# Side-chain replacements in a nanobody against a YgiT-type zinc finger protein

The surface covered by this nanobody (VHH) lay on a YgiT-type zinc finger protein from Bacillota. It comprised an exposed strand and the loop following it, a short stretch of another strand, and one face of a helix. All structures and binding effects described here were estimated by computation and would have to be checked by experiment.

Target sequence: MFIPKCKKCGGKVIFAYTNIEIETNGVLKTVTNTPAKKCSNCGHIIVDDITMEKAKQYANDYPANTIDYEMCEAEEVAVIQTLLL

Starting nanobody: EVQLVESGGGLVQPGGSLRLSCAASGFTFSNDAMSWVRQAPGKGLEWIGRIFVDGRAAYNPSLKSLVTISRDNSKNTLYLQMNSLRAEDTATYYCARIIYVVRSEDGLVTDDIDYWGQGTTVTVSS

Modelled complex:
Amino acid sequence: MFIPKCKKCGGKVIFAYTNIEIETNGVLKTVTNTPAKKCSNCGHIIVDDITMEKAKQYANDYPANTIDYEMCEAEEVAVIQTLLL
Amino acid sequence: EVQLVESGGGLVQPGGSLRLSCAASGFTFSNDAMSWVRQAPGKGLEWIGRIFVDGRAAYNPSLKSLVTISRDNSKNTLYLQMNSLRAEDTATYYCARIIYVVRSEDGLVTDDIDYWGQGTTVTVSS
């Protein structure tokens, strides 16, 4: 993996957790602890496409208004392992 | 089946006005935010604005003085009013259904669109 650079300003991009606000069907939800990359210079946030689609799915599937992305990931893994066993 | 059908395009002189309509069917229109997007010949897509379910709108700052987005939930219809049209407003105009409005912590807001209309063409020429 090469040293990533911010496409907006060329600054160093580092791993971070971020919160994403998602509004759908008139309902605003916050997906917390979402893996992201953040530019240390300008603060630009990049969430890759797969992670963003999962965040939207979790916001859709869970009834709470605040959803922890990493907790949903752990639950999904546990379900898959049970089905395979 | 979701359908979005734009109408009201045509030839208009500079300085003129047009109102575009978008007829929606196959979903509960009143539950969804909607967007207008345009594409000038040989150019990329340009976001015009978003209207929320409650009728509040957000606009592309470069177009805000020229356009007004409205909706009539009782008629399942989205509208785009355009005034003081210029040659550079020549484009195909699309309505679109927004499934998610996403705000990241850096302040960027994006519309995630799952259905587009076929578009209606507006030509602004003398």
């Amino acid at each position: 993996m090469f040293i990533p650079k911010c496409k907006k300003c060329g600054g160093k991009v580092i791993f971070a957790y971020t919160n994403i606000e998602i509004e759908t069907n008139g309902v605003l939800k916050t997906v917390t602890n979402t893996p992201a990359k953040k530019c240390s210079n300008c603060g630009h946030i990049i969430v890759d496409d797969i992670t963003m689609e999962k965040a939207k799915q979790y916001a859709n599937d869970y009834p709470a208004n605040t959803i922890d992305y990493e907790m949903c990931e752990a639950e999904e893994v546990a379900v898959i392992q049970t089905l395979l066993l | 089946e979701v359908q979005l059908v734009e109408s009201g395009g045509g030839l208009v002189q500079p300085g003129g006005s047009l109102r575009l309509s978008c007829a929606a069917s196959g979903f509960t229109f009143s539950n969804d935010a909607m967007s207008w997007v345009r594409q000038a010949p040989g150019k990329g897509l340009e976001w015009i604005g978003r209207i929320f379910v409650d009728g509040r709108a957000a606009y592309n700052p470069s177009l805000k003085s020229l356009v007004t987005i409205s909706r009539d939930n009782s008629k399942n219809t989205l509208y785009l009013q355009m005034n003081s049209l210029r040659a550079e407003d020549t484009a195909t105009y699309y309505c679109a259904r927004i499934i998610y409005v996403v705000r990241s912590e850096d302040g960027l807001v994006t519309d995630d669109i799952d259905y587009w209309g076929q578009g209606t063409t507006v030509t602004v020429s003398s």

Residues are numbered sequentially along each chain, without an antibody numbering scheme. In the starting complex, the binder's third complementarity-determining region (CDR3) made most of the contacts, running alongside the target strand from Thr18 to Thr24. It also reached target His44 and Ile45 on the other strand and the helical face from Met52 to Asn60. Each design was made from the incumbent, the best design up to that point, and compared with it.

## R103F

With phenylalanine replacing Arg103 in CDR3, the design was expected to be a far weaker binder. The arginine had lain against target Glu21, and their backbones had shared a hydrogen bond. The variant could not be placed reliably on the target. A plausible reason was that a rigid, uncharged ring made a poor neighbor for a glutamate. The starting design remained the incumbent.

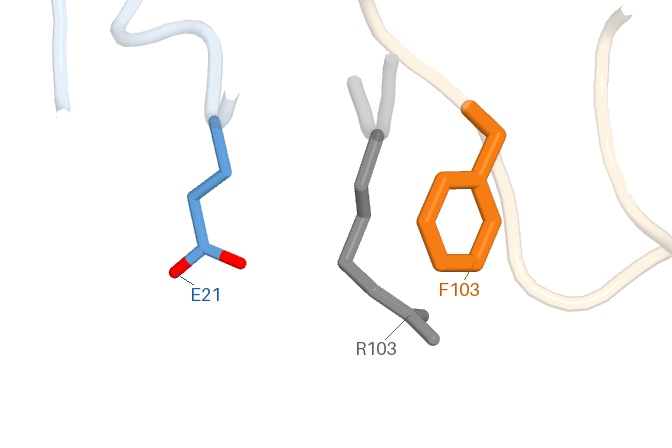
R103F laid onto the earlier pose, with the old side chain in gray, the new one in orange and target Glu21 in blue. Only one of the repeated predictions is pictured each time, with dashes for its possible hydrogen bonds; the text goes by what most predictions agree on, which may be fewer bonds.

## Y100Q

Replacing CDR3 Tyr100 with glutamine gave what was expected to be a weaker binder. The tyrosine had spanned strand and helix, touching target Ile22, Thr24 and Lys56 and hydrogen bonding to Asn60. Glutamine can form hydrogen bonds but lacks the ring's broad surface, which may have explained the decline, although its position was uncertain. Tyr100 was retained.

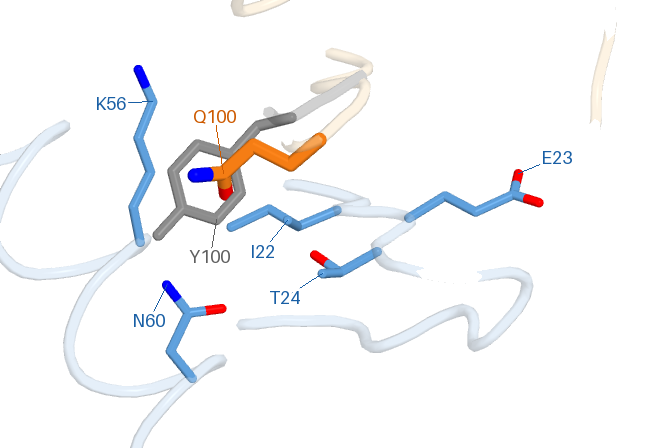
Y100Q with target Ile22, Glu23, Thr24, Lys56 and Asn60.

## R103Y

Tyrosine in place of binder Arg103 was expected to make a much weaker binder. No dependable arrangement emerged to show what became of the contacts with target Glu21. Since both tyrosine and phenylalanine fared badly, a ring hydroxyl apparently could not substitute for arginine's charge or flexibility. The incumbent stood.

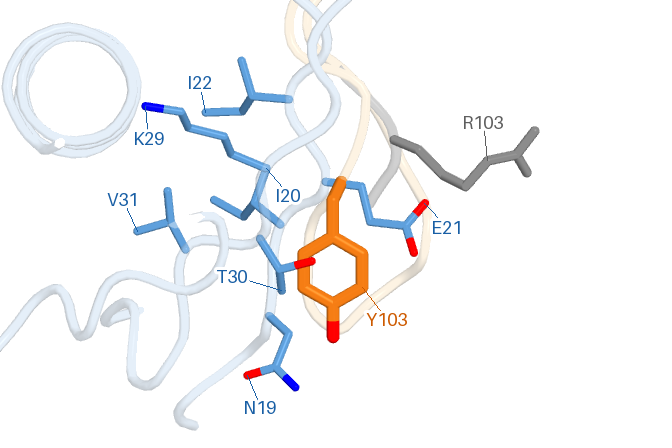
R103Y laid onto the earlier pose, with target residues including Asn19, Glu21 and Lys29.

## F52Y

The replacement of Phe52 by tyrosine in CDR2 was expected to yield a stronger binder. Both rings rested against target Glu23, and elsewhere binder Tyr100 gained close contact with target Asn60. The hydroxyl may have suited the polar surroundings of the glutamate while preserving the aromatic surface, though no new hydrogen bond was seen at this position. This design became the incumbent.

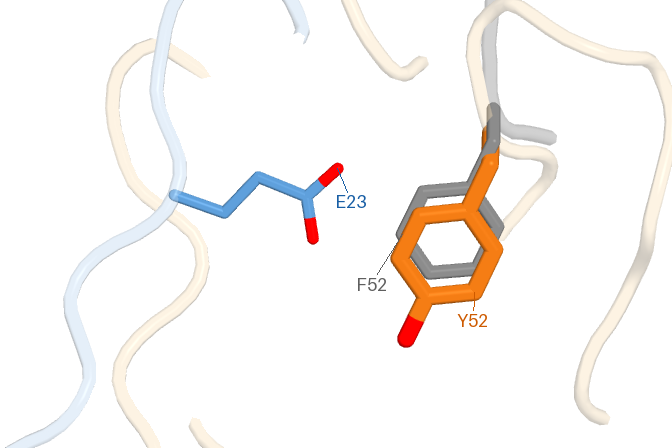
F52Y beside target Glu23.

## D106V

When valine replaced Asp106 in CDR3, a weaker binder was expected. The aspartate had fitted against target His44 and Ile45, forming hydrogen bonds to the histidine and to the isoleucine backbone. In the variant the binder adopted a different pose, with Val106 only grazing target Glu21. Valine's side chain cannot form hydrogen bonds, so the replacement probably removed a polar anchor that had positioned the loop. Asp106 was kept.

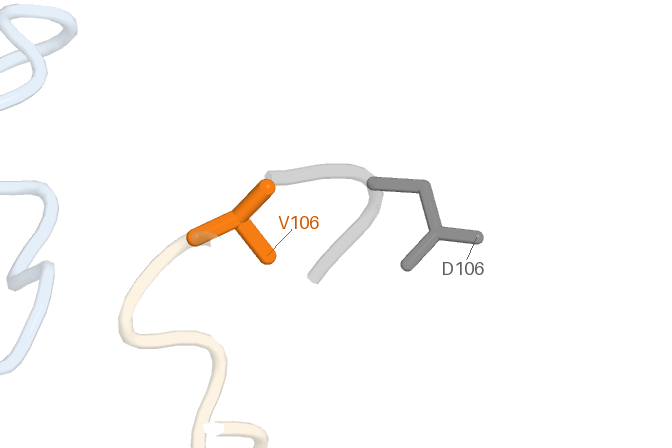
D106V with the old binder laid onto the new pose and no target residue near enough to draw.

## D32Y/S104T

The design combining tyrosine for Asp32 in CDR1 with threonine for Ser104 in CDR3 was expected to be a stronger binder. Position 32 made only glancing contact with target Asn25, both before and after. Ser104 had lacked a consistent partner, whereas Thr104 settled against target Ile45.

Threonine adds a methyl group to serine, a useful feature beside a hydrophobic side chain. That offered a reasonable explanation, but neither replacement was tested alone, so the gain belonged to the pair. Both joined Tyr52 in the new incumbent.

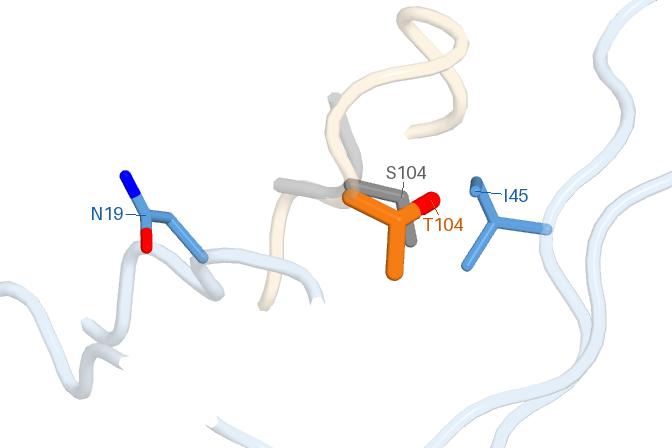
S104T with target Asn19 and Ile45.

## V101L/V102R

Leucine for Val101 and arginine for Val102, adjacent in CDR3, were together expected to produce a far weaker binder. Val101 had shared a backbone hydrogen bond with target Glu23, while Val102 had leaned on Met52 of the target helix. The variant had no well-defined binding mode. A long, charged side chain may have fitted poorly beside methionine, and losing both strand-favoring valines may have loosened the backbone pairing. These effects could not be separated, and neither replacement was kept.

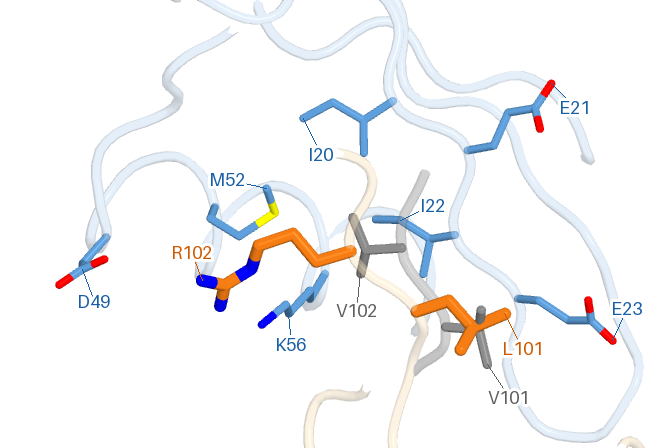
V101L/V102R laid onto the earlier pose, with target residues including Ile22, Glu23, Asp49 and Met52.

## Y52N/V101N

Asparagine at both Tyr52 in CDR2 and Val101 in CDR3 was expected to give a weaker binder. Asn52 lost the ring's contact with target Glu23, whereas Asn101 preserved the backbone hydrogen bond to that residue. In CDR1, binder Asn31 and Tyr32 gained closer contact with target Asn25, and Asn31 formed a backbone hydrogen bond with target Gly26. These additions seemingly did not offset the loss of the ring, the valine or both. The incumbent was unchanged.

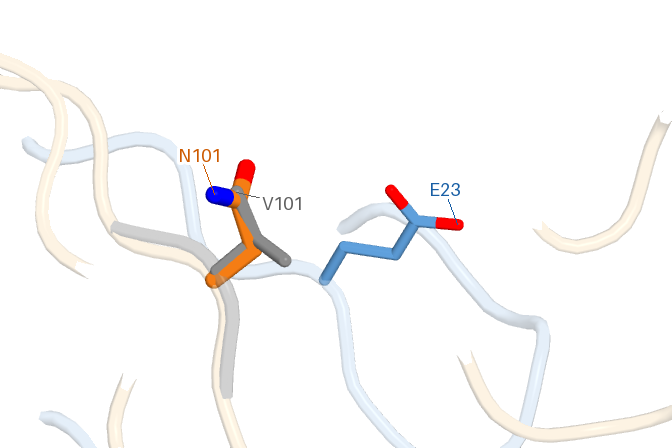
V101N beside target Glu23.

## Y100D

With aspartate replacing CDR3 Tyr100, the nanobody was expected to be a much weaker binder. The incumbent's ring had contacted target Ile22, Thr24 and Lys56. Asp100 still touched Ile22 and formed a hydrogen bond to Thr24, but it no longer reached Lys56, and the backbone of binder Ile99 lost its own bond to Thr24. Taken with Y100Q, this suggested that the site favored a large aromatic group spanning strand and helix over a smaller polar one. Tyr100 stayed.

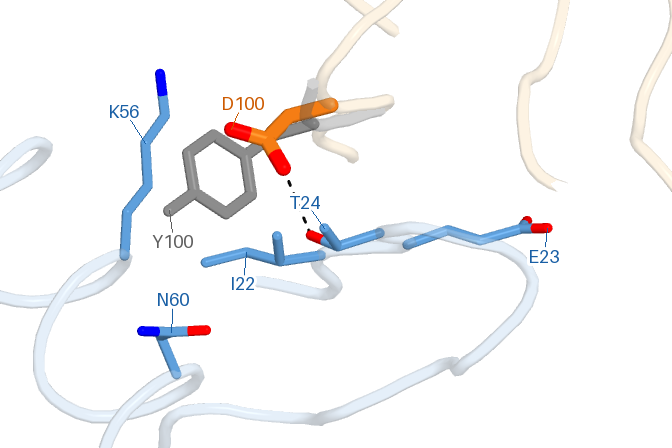
Y100D with target Ile22, Glu23, Thr24, Lys56 and Asn60.

## R103E/E105Y

Changing Arg103 to glutamate and Glu105 to tyrosine, both in CDR3, was expected to leave a far weaker binder. In the incumbent, Arg103 had formed a salt bridge with target Glu21 in addition to its close contact and backbone bond. Glu105 had nestled against target Thr18 and Asn19, hydrogen bonding to the former and to the backbone of the latter.

The variant's placement was unresolved. The charge reversal probably set up repulsion with Glu21, while tyrosine removed a carboxylate suited to accepting hydrogen bonds. Either could have contributed, and the pair was discarded.

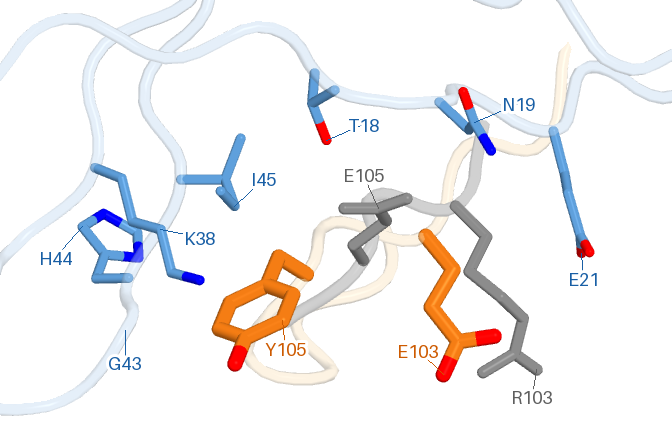
R103E/E105Y laid onto the earlier pose, with target residues including Thr18, Asn19, Glu21 and His44.

## V102A/D106I

The CDR3 design carrying alanine for Val102 and isoleucine for Asp106 was expected to be a much weaker binder. The original residues had engaged separate parts of the target, valine at Met52 and aspartate at His44 and Ile45. No trustworthy complex was obtained, but alanine offers less hydrophobic surface and isoleucine cannot reproduce aspartate's side-chain hydrogen bonds. The loop may thus have lost support at both sites. Neither replacement was carried forward.

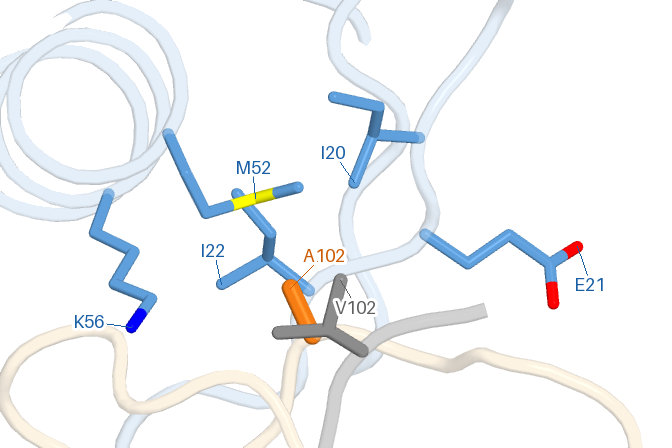
V102A with target Ile20, Glu21, Ile22, Met52 and Lys56.

## N31D

Aspartate in place of Asn31 in CDR1 was expected to give a binder of about equal strength. The asparagine had only brushed target Asn25 and Gly26, while Asp31 made a hydrogen bond to Asn25 through its backbone. This peripheral position appeared to tolerate a similarly sized, charged residue, but the added bond brought no evident advantage. The incumbent kept Asn31.

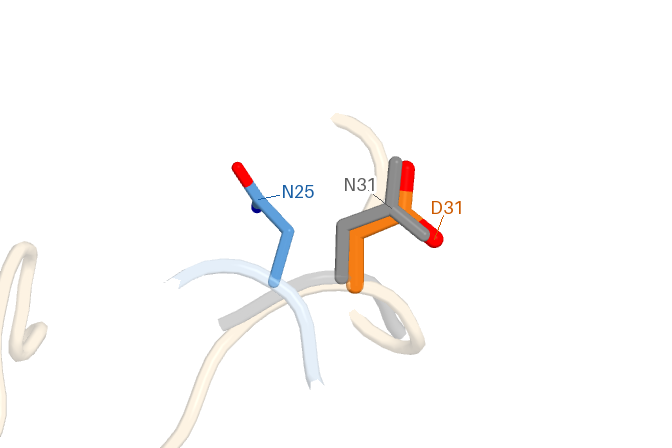
N31D beside target Asn25.

## V102T

After threonine replaced Val102 in CDR3, the design was expected to be a comparable binder. The side-chain contact shifted from target Met52 to target Ile22. Threonine has nearly the size and branched shape of valine, which probably let it occupy the same space despite its hydroxyl. With no clear gain, Val102 was retained.

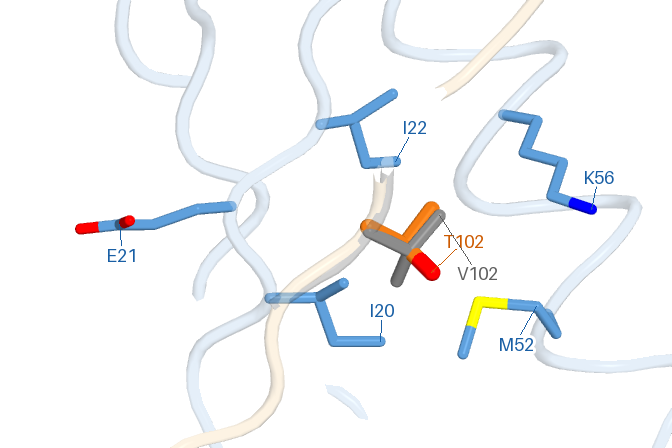
V102T with target Ile20, Glu21, Ile22, Met52 and Lys56.

## A58D

Replacing Ala58 in CDR2 with aspartate was expected to make a stronger binder. Neither residue had any persistent contact with the target, so the contacts did not explain the result. An effect on loop conformation or overall charge was possible but unproven. The design became the incumbent, adding Asp58 to Tyr32, Tyr52 and Thr104.

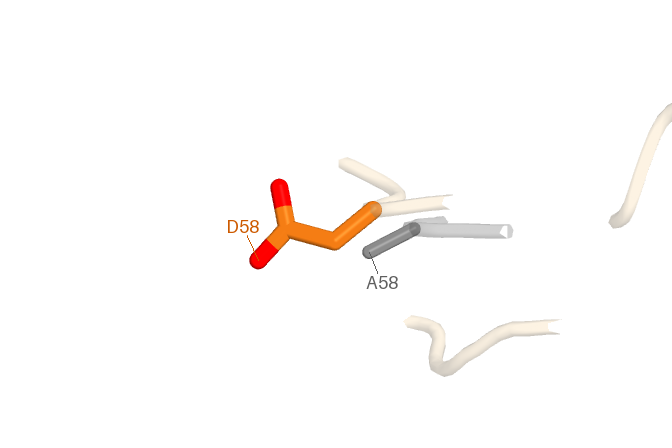
A58D, with no target residue close enough to be shown.

## L108K

Lysine for Leu108 in CDR3 was expected to leave the binder about as strong as before. The leucine had skimmed target His44, and the lysine made similarly faint contact with His44 and Ile45. Tolerance of both a hydrophobic and a charged side chain suggested that this position contributed little to the interface. The replacement was not adopted.

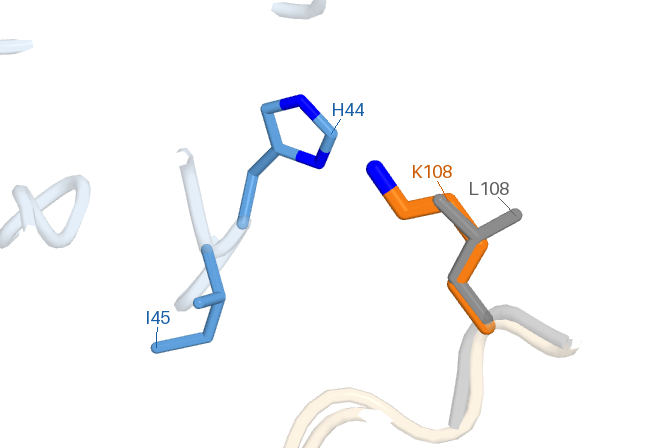
L108K with target His44 and Ile45.

## V101P

With proline replacing Val101 in CDR3, a far weaker binder was expected. Valine's backbone had paired with that of target Glu23, and the variant found no convincing position on the target. Proline lacks an amide hydrogen and restricts backbone geometry, so it probably disrupted the strand pairing that asparagine at this position had preserved. Val101 remained.

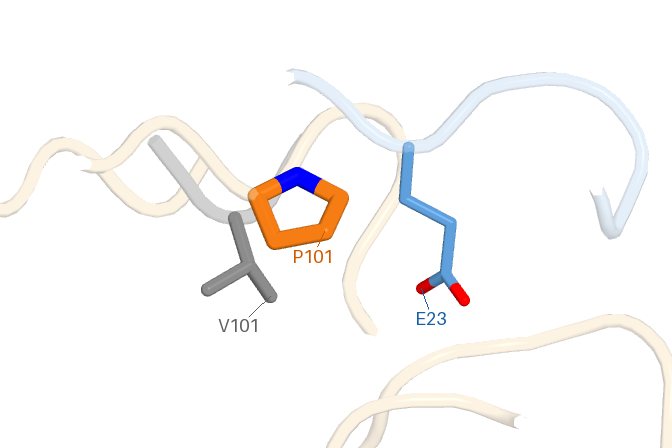
V101P beside target Glu23.

## The final design: D32Y/F52Y/A58D/S104T

The best design overall was the incumbent established by A58D. It was expected to be a far stronger binder than the starting nanobody, although its interface was predicted with only moderate confidence.

Final sequence: EVQLVESGGGLVQPGGSLRLSCAASGFTFSNYAMSWVRQAPGKGLEWIGRIYVDGRADYNPSLKSLVTISRDNSKNTLYLQMNSLRAEDTATYYCARIIYVVRTEDGLVTDDIDYWGQGTTVTVSS

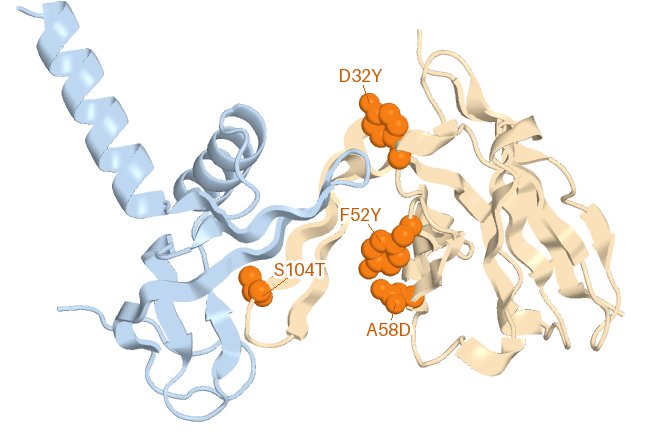
The whole final complex, with the target in pale blue, the binder in pale orange and the side chains that differ from the start as orange spheres.

## What this target wanted from a binder

The predictions favored an extended CDR3 whose backbone, at Ile99, Val101 and Arg103, hydrogen bonded to target Thr24, Glu23 and Glu21, respectively. Along that segment they preferred a large aromatic residue at binder position 100 to span strand and helix, a compact branched residue such as valine or threonine at 102, and arginine at 103 beside target Glu21.

Acidic binder residues supplied the polar anchors in the models. Glu105 bonded to target Thr18 and Asn19, and Asp106 to target His44 and the Ile45 backbone. Binder Asp112, which was never varied, formed a salt bridge with target Lys56 despite lying near the like charge of Glu53. Around this core, the predictions favored tyrosine at binder position 52, Tyr32 and Thr104 as a pair, and, for unclear reasons, Asp58.

The changes to avoid, on the same computed evidence, were smaller polar residues at 100, proline at 101, aromatic rings at 103 and a hydrophobic residue at 106. The combinations V101L/V102R, Y52N/V101N, R103E/E105Y and V102A/D106I were also disfavored. The best predicted binders kept the backbone pairing and its anchors intact and differed in the residues around them.